# Nanobody variants against the ribonuclease P protein component

Target, the ribonuclease P protein component: MARIARLKQRSEFLRAASQGRKWATRGLVLQAVPSPASDPPAGVPTEPRIGFTASKRVGGAVERNRAKRRLRAAVDRVIPDHAARGYDYVVIARPETLGRPFDALVGDLRAALGRLGLDRLAAPKDRDTGSPASEPPVPRRTSPEARNE

Starting nanobody, numbered sequentially along the chain: QVQLVESGGGLVQPGGSLRLSCAASGFSFGLFNMNWVRQPPGKGLEWVSGIGPVTGATTYADSVEGRFTIIRDNDKKMVYLQMTSLKTEDTAVYYCAREGQEGYEGPPIMLDVEGQGTQVTVSS

This is the structural model for those sequences.
Amino acid sequence: MARIARLKQRSEFLRAASQGRKWATRGLVLQAVPSPASDPPAGVPTEPRIGFTASKRVGGAVERNRAKRRLRAAVDRVIPDHAARGYDYVVIARPETLGRPFDALVGDLRAALGRLGLDRLAAPKDRDTGSPASEPPVPRRTSPEARNE
Amino acid sequence: QVQLVESGGGLVQPGGSLRLSCAASGFSFGLFNMNWVRQPPGKGLEWVSGIGPVTGATTYADSVEGRFTIIRDNDKKMVYLQMTSLKTEDTAVYYCAREGQEGYEGPPIMLDVEGQGTQVTVSS
Repeated sequence: MARIARLKQRSEFLRAASQGRKWATRGLVLQAVPSPASDPPAGVPTEPRIGFTASKRVGGAVERNRAKRRLRAAVDRVIPDHAARGYDYVVIARPETLGRPFDALVGDLRAALGRLGLDRLAAPKDRDTGSPASEPPVPRRTSPEARNE
Repeated sequence: QVQLVESGGGLVQPGGSLRLSCAASGFSFGLFNMNWVRQPPGKGLEWVSGIGPVTGATTYADSVEGRFTIIRDNDKKMVYLQMTSLKTEDTAVYYCAREGQEGYEGPPIMLDVEGQGTQVTVSS
């Protein structure tokens, strides 16, 4: 199995958290951020790099390490074929990670990639039989004044 | 600070064509699905079209499918809406909109409309 590059440095995790986008599922949270600006020239996107972390609510070190092992296995199943190149990803364990069936964790990761628009196997339209039918997005005014009730 | 600046609106006759532009800044443009939204006179906001950042996957409201084309340029951080076969019903202020930075499974996807928009008037 080809090795997936890992994020190891604290600064890489901080960048994903502060500058990235995230999607929370029942079994995990996926963060994504474009690869650093110093990457190779346009048209040669970098391979995905994956970081793992765990929420403190998951438990102690043993629980967090077990949850991260489960997420690494799900990543190995999904990322090589599905994750868009040119991005760094962080997969965050939640308390539910420990007890959620493995195939459901795999599904969560695929769903998060698809929902963020980062599944490179997604069809240009709803021609992909693996994509669920979705209702149109709901527009709203987002000015700060719109929250003053 | 997220900024979305729409331009390219105008007065056209039915059957005419028009291309709208949206300049984006203040966020990692290549991370987000981008959308067009419009507000017809005296009506609420309605979604028009969306485009994903990676595969170029596009979606369209039924009322515009086949007539409008959404395009994005990630290098220039631009979104376009090519409109053809325009109808009087297409008269509206058009807005560029980004999906939210955080999302959760379950609730509908919300689009935050922040720009001033660009007026399209289709009149004979």

All structures here are modeled, so every effect on binding is a prediction rather than a measurement.

## 1. Phe32Glu and Glu102Tyr

Q: What do Phe32Glu and Glu102Tyr do to the starting nanobody, the first parent?

A: The pair is predicted to be harmful. In the parent, Phe32 rests against target Arg21, and Glu102 against target Lys22. The mutant cannot be placed reliably, so neither swap can be singled out, and both are dropped.

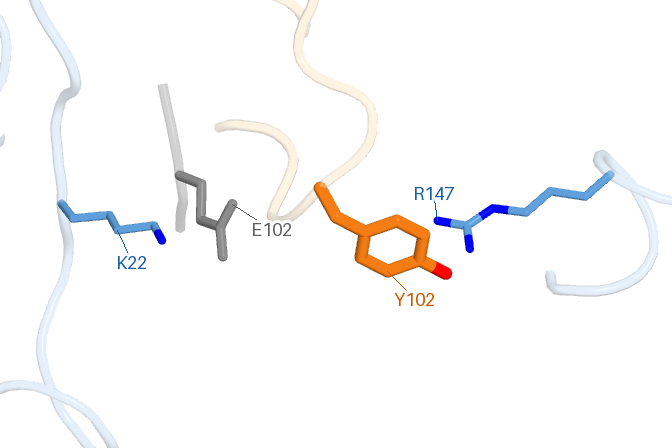
Glu102Tyr laid onto the parent's pose, with the old side chain gray, the new one orange, and target Lys22 and Arg147 blue. Only one of the repeated predictions is pictured each time, with dashes for its possible hydrogen bonds; the description keeps to bonds found in a majority of the models.

## 2. Thr58Arg

Q: How does Thr58Arg fare?

A: It is predicted to be harmless but no improvement, so the parent stays. Thr58 only grazes target Pro124 and Lys125, and arginine merely brushes Lys125, suggesting that this side chain contributes little.

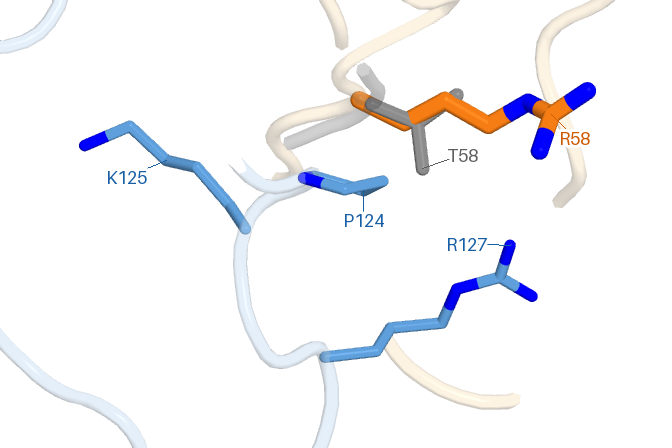
Thr58Arg beside target Pro124, Lys125 and Arg127.

## 3. Gly30Asn and Met110Tyr

Q: What follows from combining Gly30Asn with Met110Tyr?

A: Together they are predicted to be helpful, and this mutant becomes the parent. Binder position 30 keeps its backbone hydrogen bond to target Tyr87, while Tyr110 lies against target Val138 and Arg140 as methionine did. These contacts do not explain the gain.

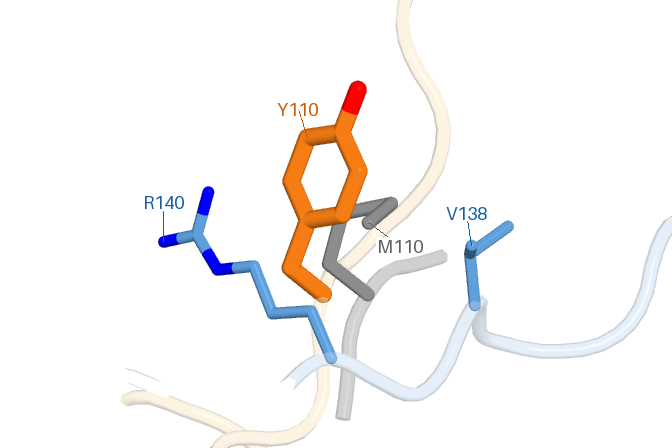
Met110Tyr with target Val138 and Arg140.

## 4. Gln101Arg and Tyr110Met

Q: What happens with Gln101Arg and the reversal Tyr110Met?

A: This combination is predicted to be very helpful and is carried forward. Gln101 touched target Arg21 and hydrogen-bonded to the backbone of Gly20. Arg101 gives up the Arg21 contact but bonds to the target backbone at Ala17, Ser18 and Gly20. Its long, positive side chain plausibly suits the exposed carbonyl oxygens at this helix end. Met110 keeps the same partners as tyrosine, though its share of the gain is not isolated.

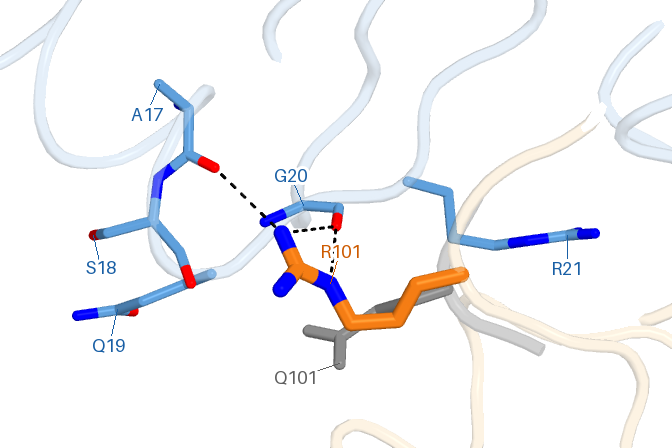
Gln101Arg with the target stretch from Ala17 to Arg21.

## 5. Ala57Arg and Arg101Glu

Q: How do Ala57Arg and Arg101Glu compare with the parent?

A: They are predicted to be very harmful and are not kept. Glu101 retains the main-chain pairing with target Lys22, but its side chain cannot donate hydrogen bonds to Ala17, Ser18 or Gly20. Arg57 reaches target Ala122, while the binder's nearby Val54 and Thr55 lose packing. Either swap could contribute.

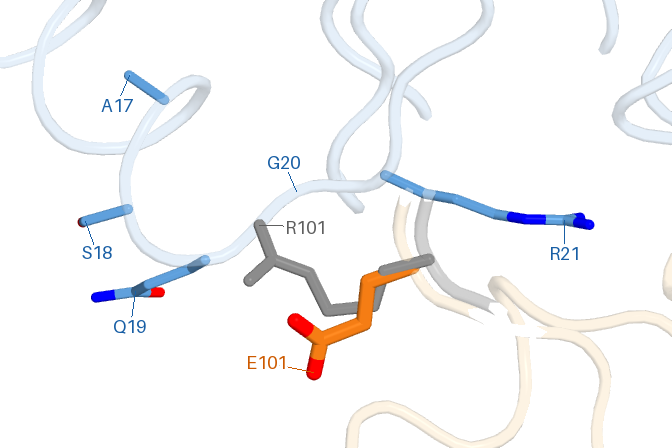
Arg101Glu near target Ala17, Ser18 and Gly20.

## 6. Arg101Asp

Q: What does Arg101Asp do alone?

A: The prediction is that it is very harmful, so arginine stays. Modeling finds no dependable arrangement for this complex. A short, negative side chain is probably a poor match for the target carbonyls that arginine reached.

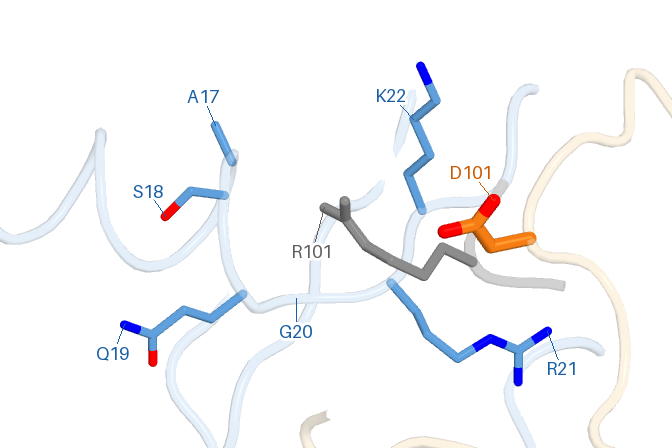
Arg101Asp with target residues Ala17 through Lys22.

## 7. Arg101Met

Q: What about Arg101Met?

A: This swap is predicted to be harmful, though less so than aspartate, and is set aside. Methionine preserves the main-chain link to target Lys22 but loses the bonds to Ala17, Ser18 and Gly20. Length alone seems insufficient here: hydrogen-bond donors and positive charge probably matter.

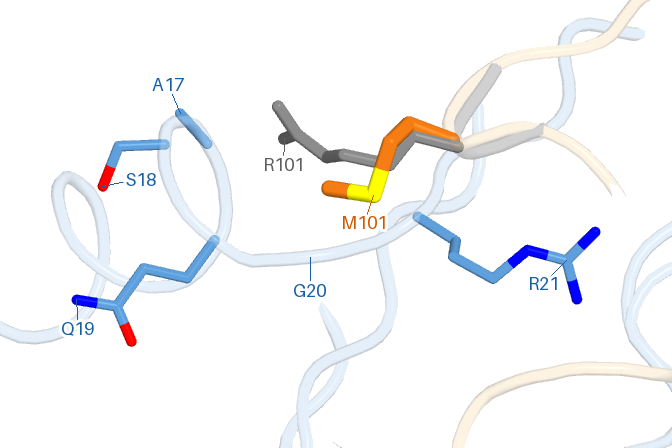
Arg101Met beside target Ala17, Ser18 and Gly20.

## 8. Pro107Glu

Q: What is the effect of Pro107Glu?

A: It is predicted to be helpful, making this mutant the new parent. Neither residue touches the target consistently, although binder Leu111 gains packing against target Val138. Altered loop flexibility or attraction to the arginine-rich target might contribute, but direct contacts at position 107 offer no explanation.

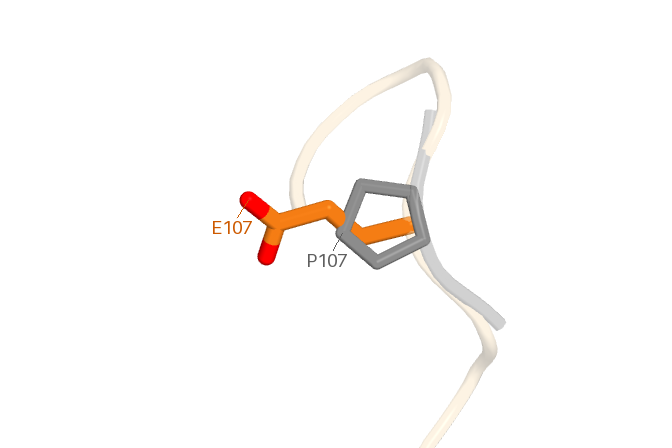
Pro107Glu, with no target residue close enough to draw.

## 9. Gly100Gln and Val113Tyr

Q: What comes of Gly100Gln with Val113Tyr?

A: The predicted effect is neutral, and the parent stands. Gln100 keeps the backbone bond to target Arg21, and the larger Tyr113 adds contact with target Pro139 and Arg141. Salt bridges appear elsewhere, but binder Arg101 loses its bonds to target Ala17 and Ser18, so gains and losses may cancel.

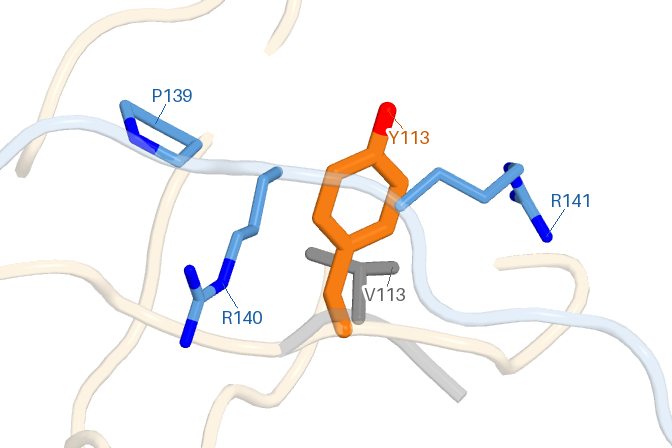
Val113Tyr with target Pro139, Arg140 and Arg141.

## 10. Leu31Phe and Glu105Pro

Q: How does the parent respond to Leu31Phe and Glu105Pro?

A: These swaps are predicted to be very harmful, and neither is retained. Phe31 keeps leucine's partners and adds target Leu118, yet binder Ser28 and Val54 lose contacts nearby, perhaps through crowding. Pro105 loses glutamate's hydrogen bonds to the backbone of target Ala24 and Arg26. Proline lacks a backbone NH, which could explain the broken pairing, but the two effects are not separated.

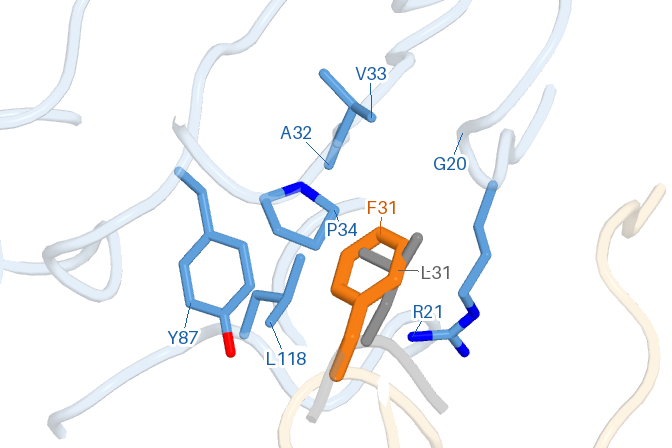
Leu31Phe among target Arg21, Val33, Pro34, Tyr87 and Leu118.

## 11. Glu99Phe and Glu105Arg

Q: Where do Glu99Phe and Glu105Arg lead?

A: The pair is predicted to be very harmful, leaving the parent in place. Glu99 had a salt bridge to target Arg21, and Glu105 bonded to the target backbone despite sitting near the like-charged target Asp108. The mutant has no trustworthy pose, but removing acids and adding a base may be unfavorable against such a positive surface.

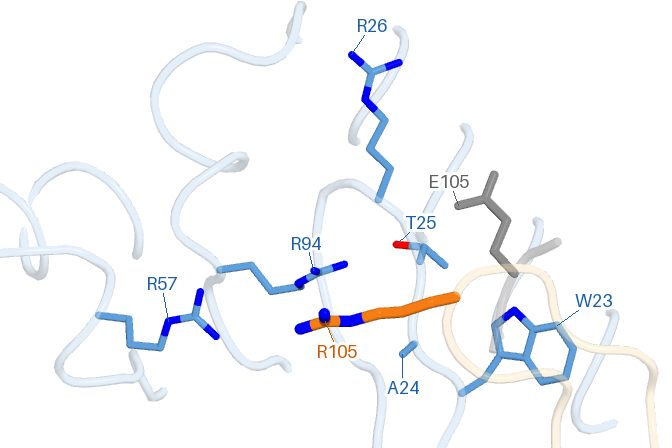
Glu105Arg laid onto the parent's pose near target Trp23 through Arg26, Arg57 and Arg94.

## 12. Leu111Met

Q: What does Leu111Met change?

A: It is predicted to be harmless, with no advantage, so leucine remains. Methionine still touches target Pro137, trades packing on Val138 for Pro139, and preserves the main-chain bonds to Val138 and Arg140. Either hydrophobic side chain seems adequate.

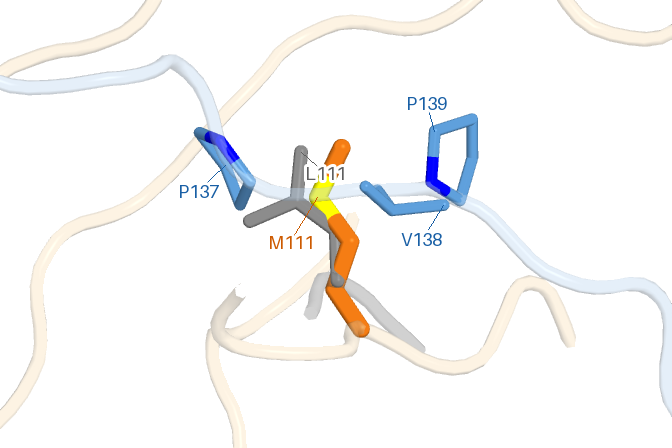
Leu111Met against target Pro137, Val138 and Pro139.

## 13. Asn30Phe and Phe32Tyr

Q: How do Asn30Phe and Phe32Tyr perform together?

A: They come out neutral in the prediction and are not adopted. Phe30 keeps the backbone bond to target Tyr87 and adds packing there and on target Pro41, while Tyr32 still meets target Arg21. Losses elsewhere, including binder Glu114's salt bridge to target Arg147, may offset the added contact.

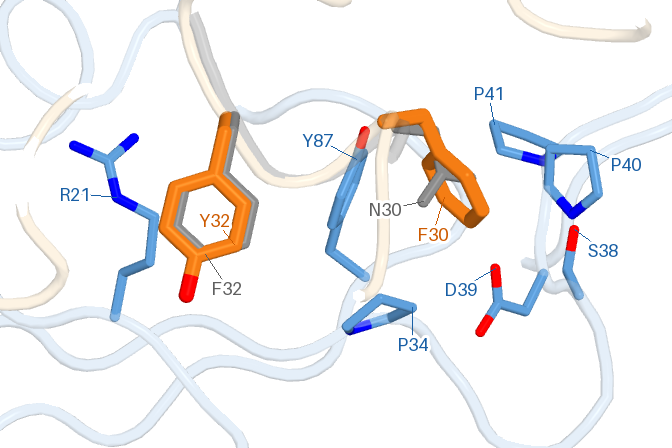
Asn30Phe and Phe32Tyr near target Arg21, Pro34, Pro41 and Tyr87.

## 14. Tyr104Ser

Q: What is the result of Tyr104Ser?

A: Removing the ring is predicted to be harmless without helping, so the parent is unchanged. Tyrosine leaned on target Lys22 and Ala24, whereas serine scarcely reaches Trp23 and Ala24. That aromatic packing appears dispensable.

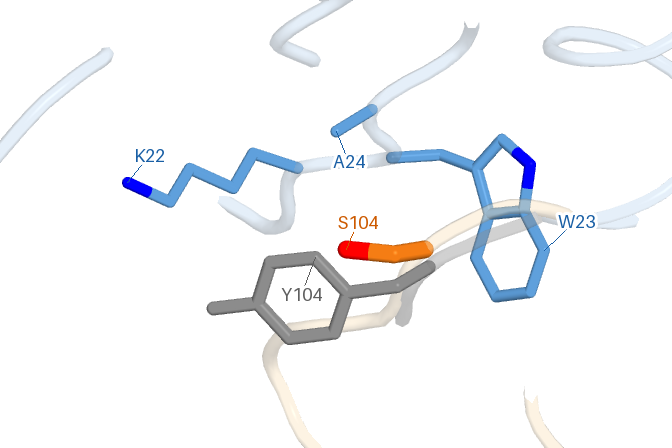
Tyr104Ser beside target Lys22, Trp23 and Ala24.

## 15. Leu31Gln

Q: How does Leu31Gln turn out?

A: It is predicted to be very harmful and is discarded. Leucine nestles among target Gly20, Arg21, Ala32, Val33, Pro34 and Tyr87. Glutamine bonds to the backbone of target Gln19, but packs only against Arg21 and Pro34 and loses the backbone bond to Arg21. A polar amide probably suits this largely hydrophobic pocket poorly.

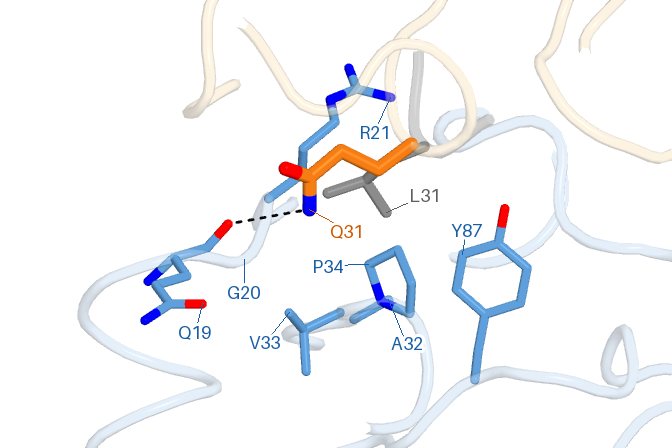
Leu31Gln with target Gln19, Arg21, Ala32, Pro34 and Tyr87.

## What the predictions favor

The best design is mutant 8, which carries Gly30Asn, Gln101Arg and Pro107Glu and is predicted to be far better than the start: QVQLVESGGGLVQPGGSLRLSCAASGFSFNLFNMNWVRQPPGKGLEWVSGIGPVTGATTYADSVEGRFTIIRDNDKKMVYLQMTSLKTEDTAVYYCAREGREGYEGEPIMLDVEGQGTQVTVSS

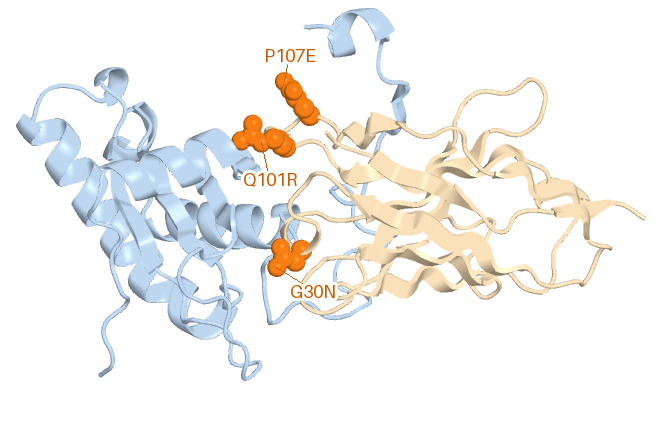
The final complex, with the target pale blue, the binder pale orange, and side chains that differ from the start as orange spheres.

The predictions favor leucine at binder position 31, in the pocket by target Val33 and Tyr87, and arginine at 101, reaching the helix end at target Ala17 to Gly20. Main-chain pairing also carries the modeled interface: binder residues 101, 103 and 105 pair with target Lys22 and Ala24, while binder residues 109, 111 and 113 pair with target Val138, Arg140 and Thr142.

Elsewhere on the binder, glutamate is favored over proline at 107, and 111 accepts leucine or methionine. An aromatic residue at 32 and the glutamates at 99, 102 and 105 seem worth keeping, though that evidence comes from paired swaps. Positions 58 and 104 appear tolerant.

The predictions argue against acids or methionine at 101 and glutamine at 31. Less certainly, they also disfavor extra bulk at 31, proline at 105, and stripping negative charge from the long binding loop.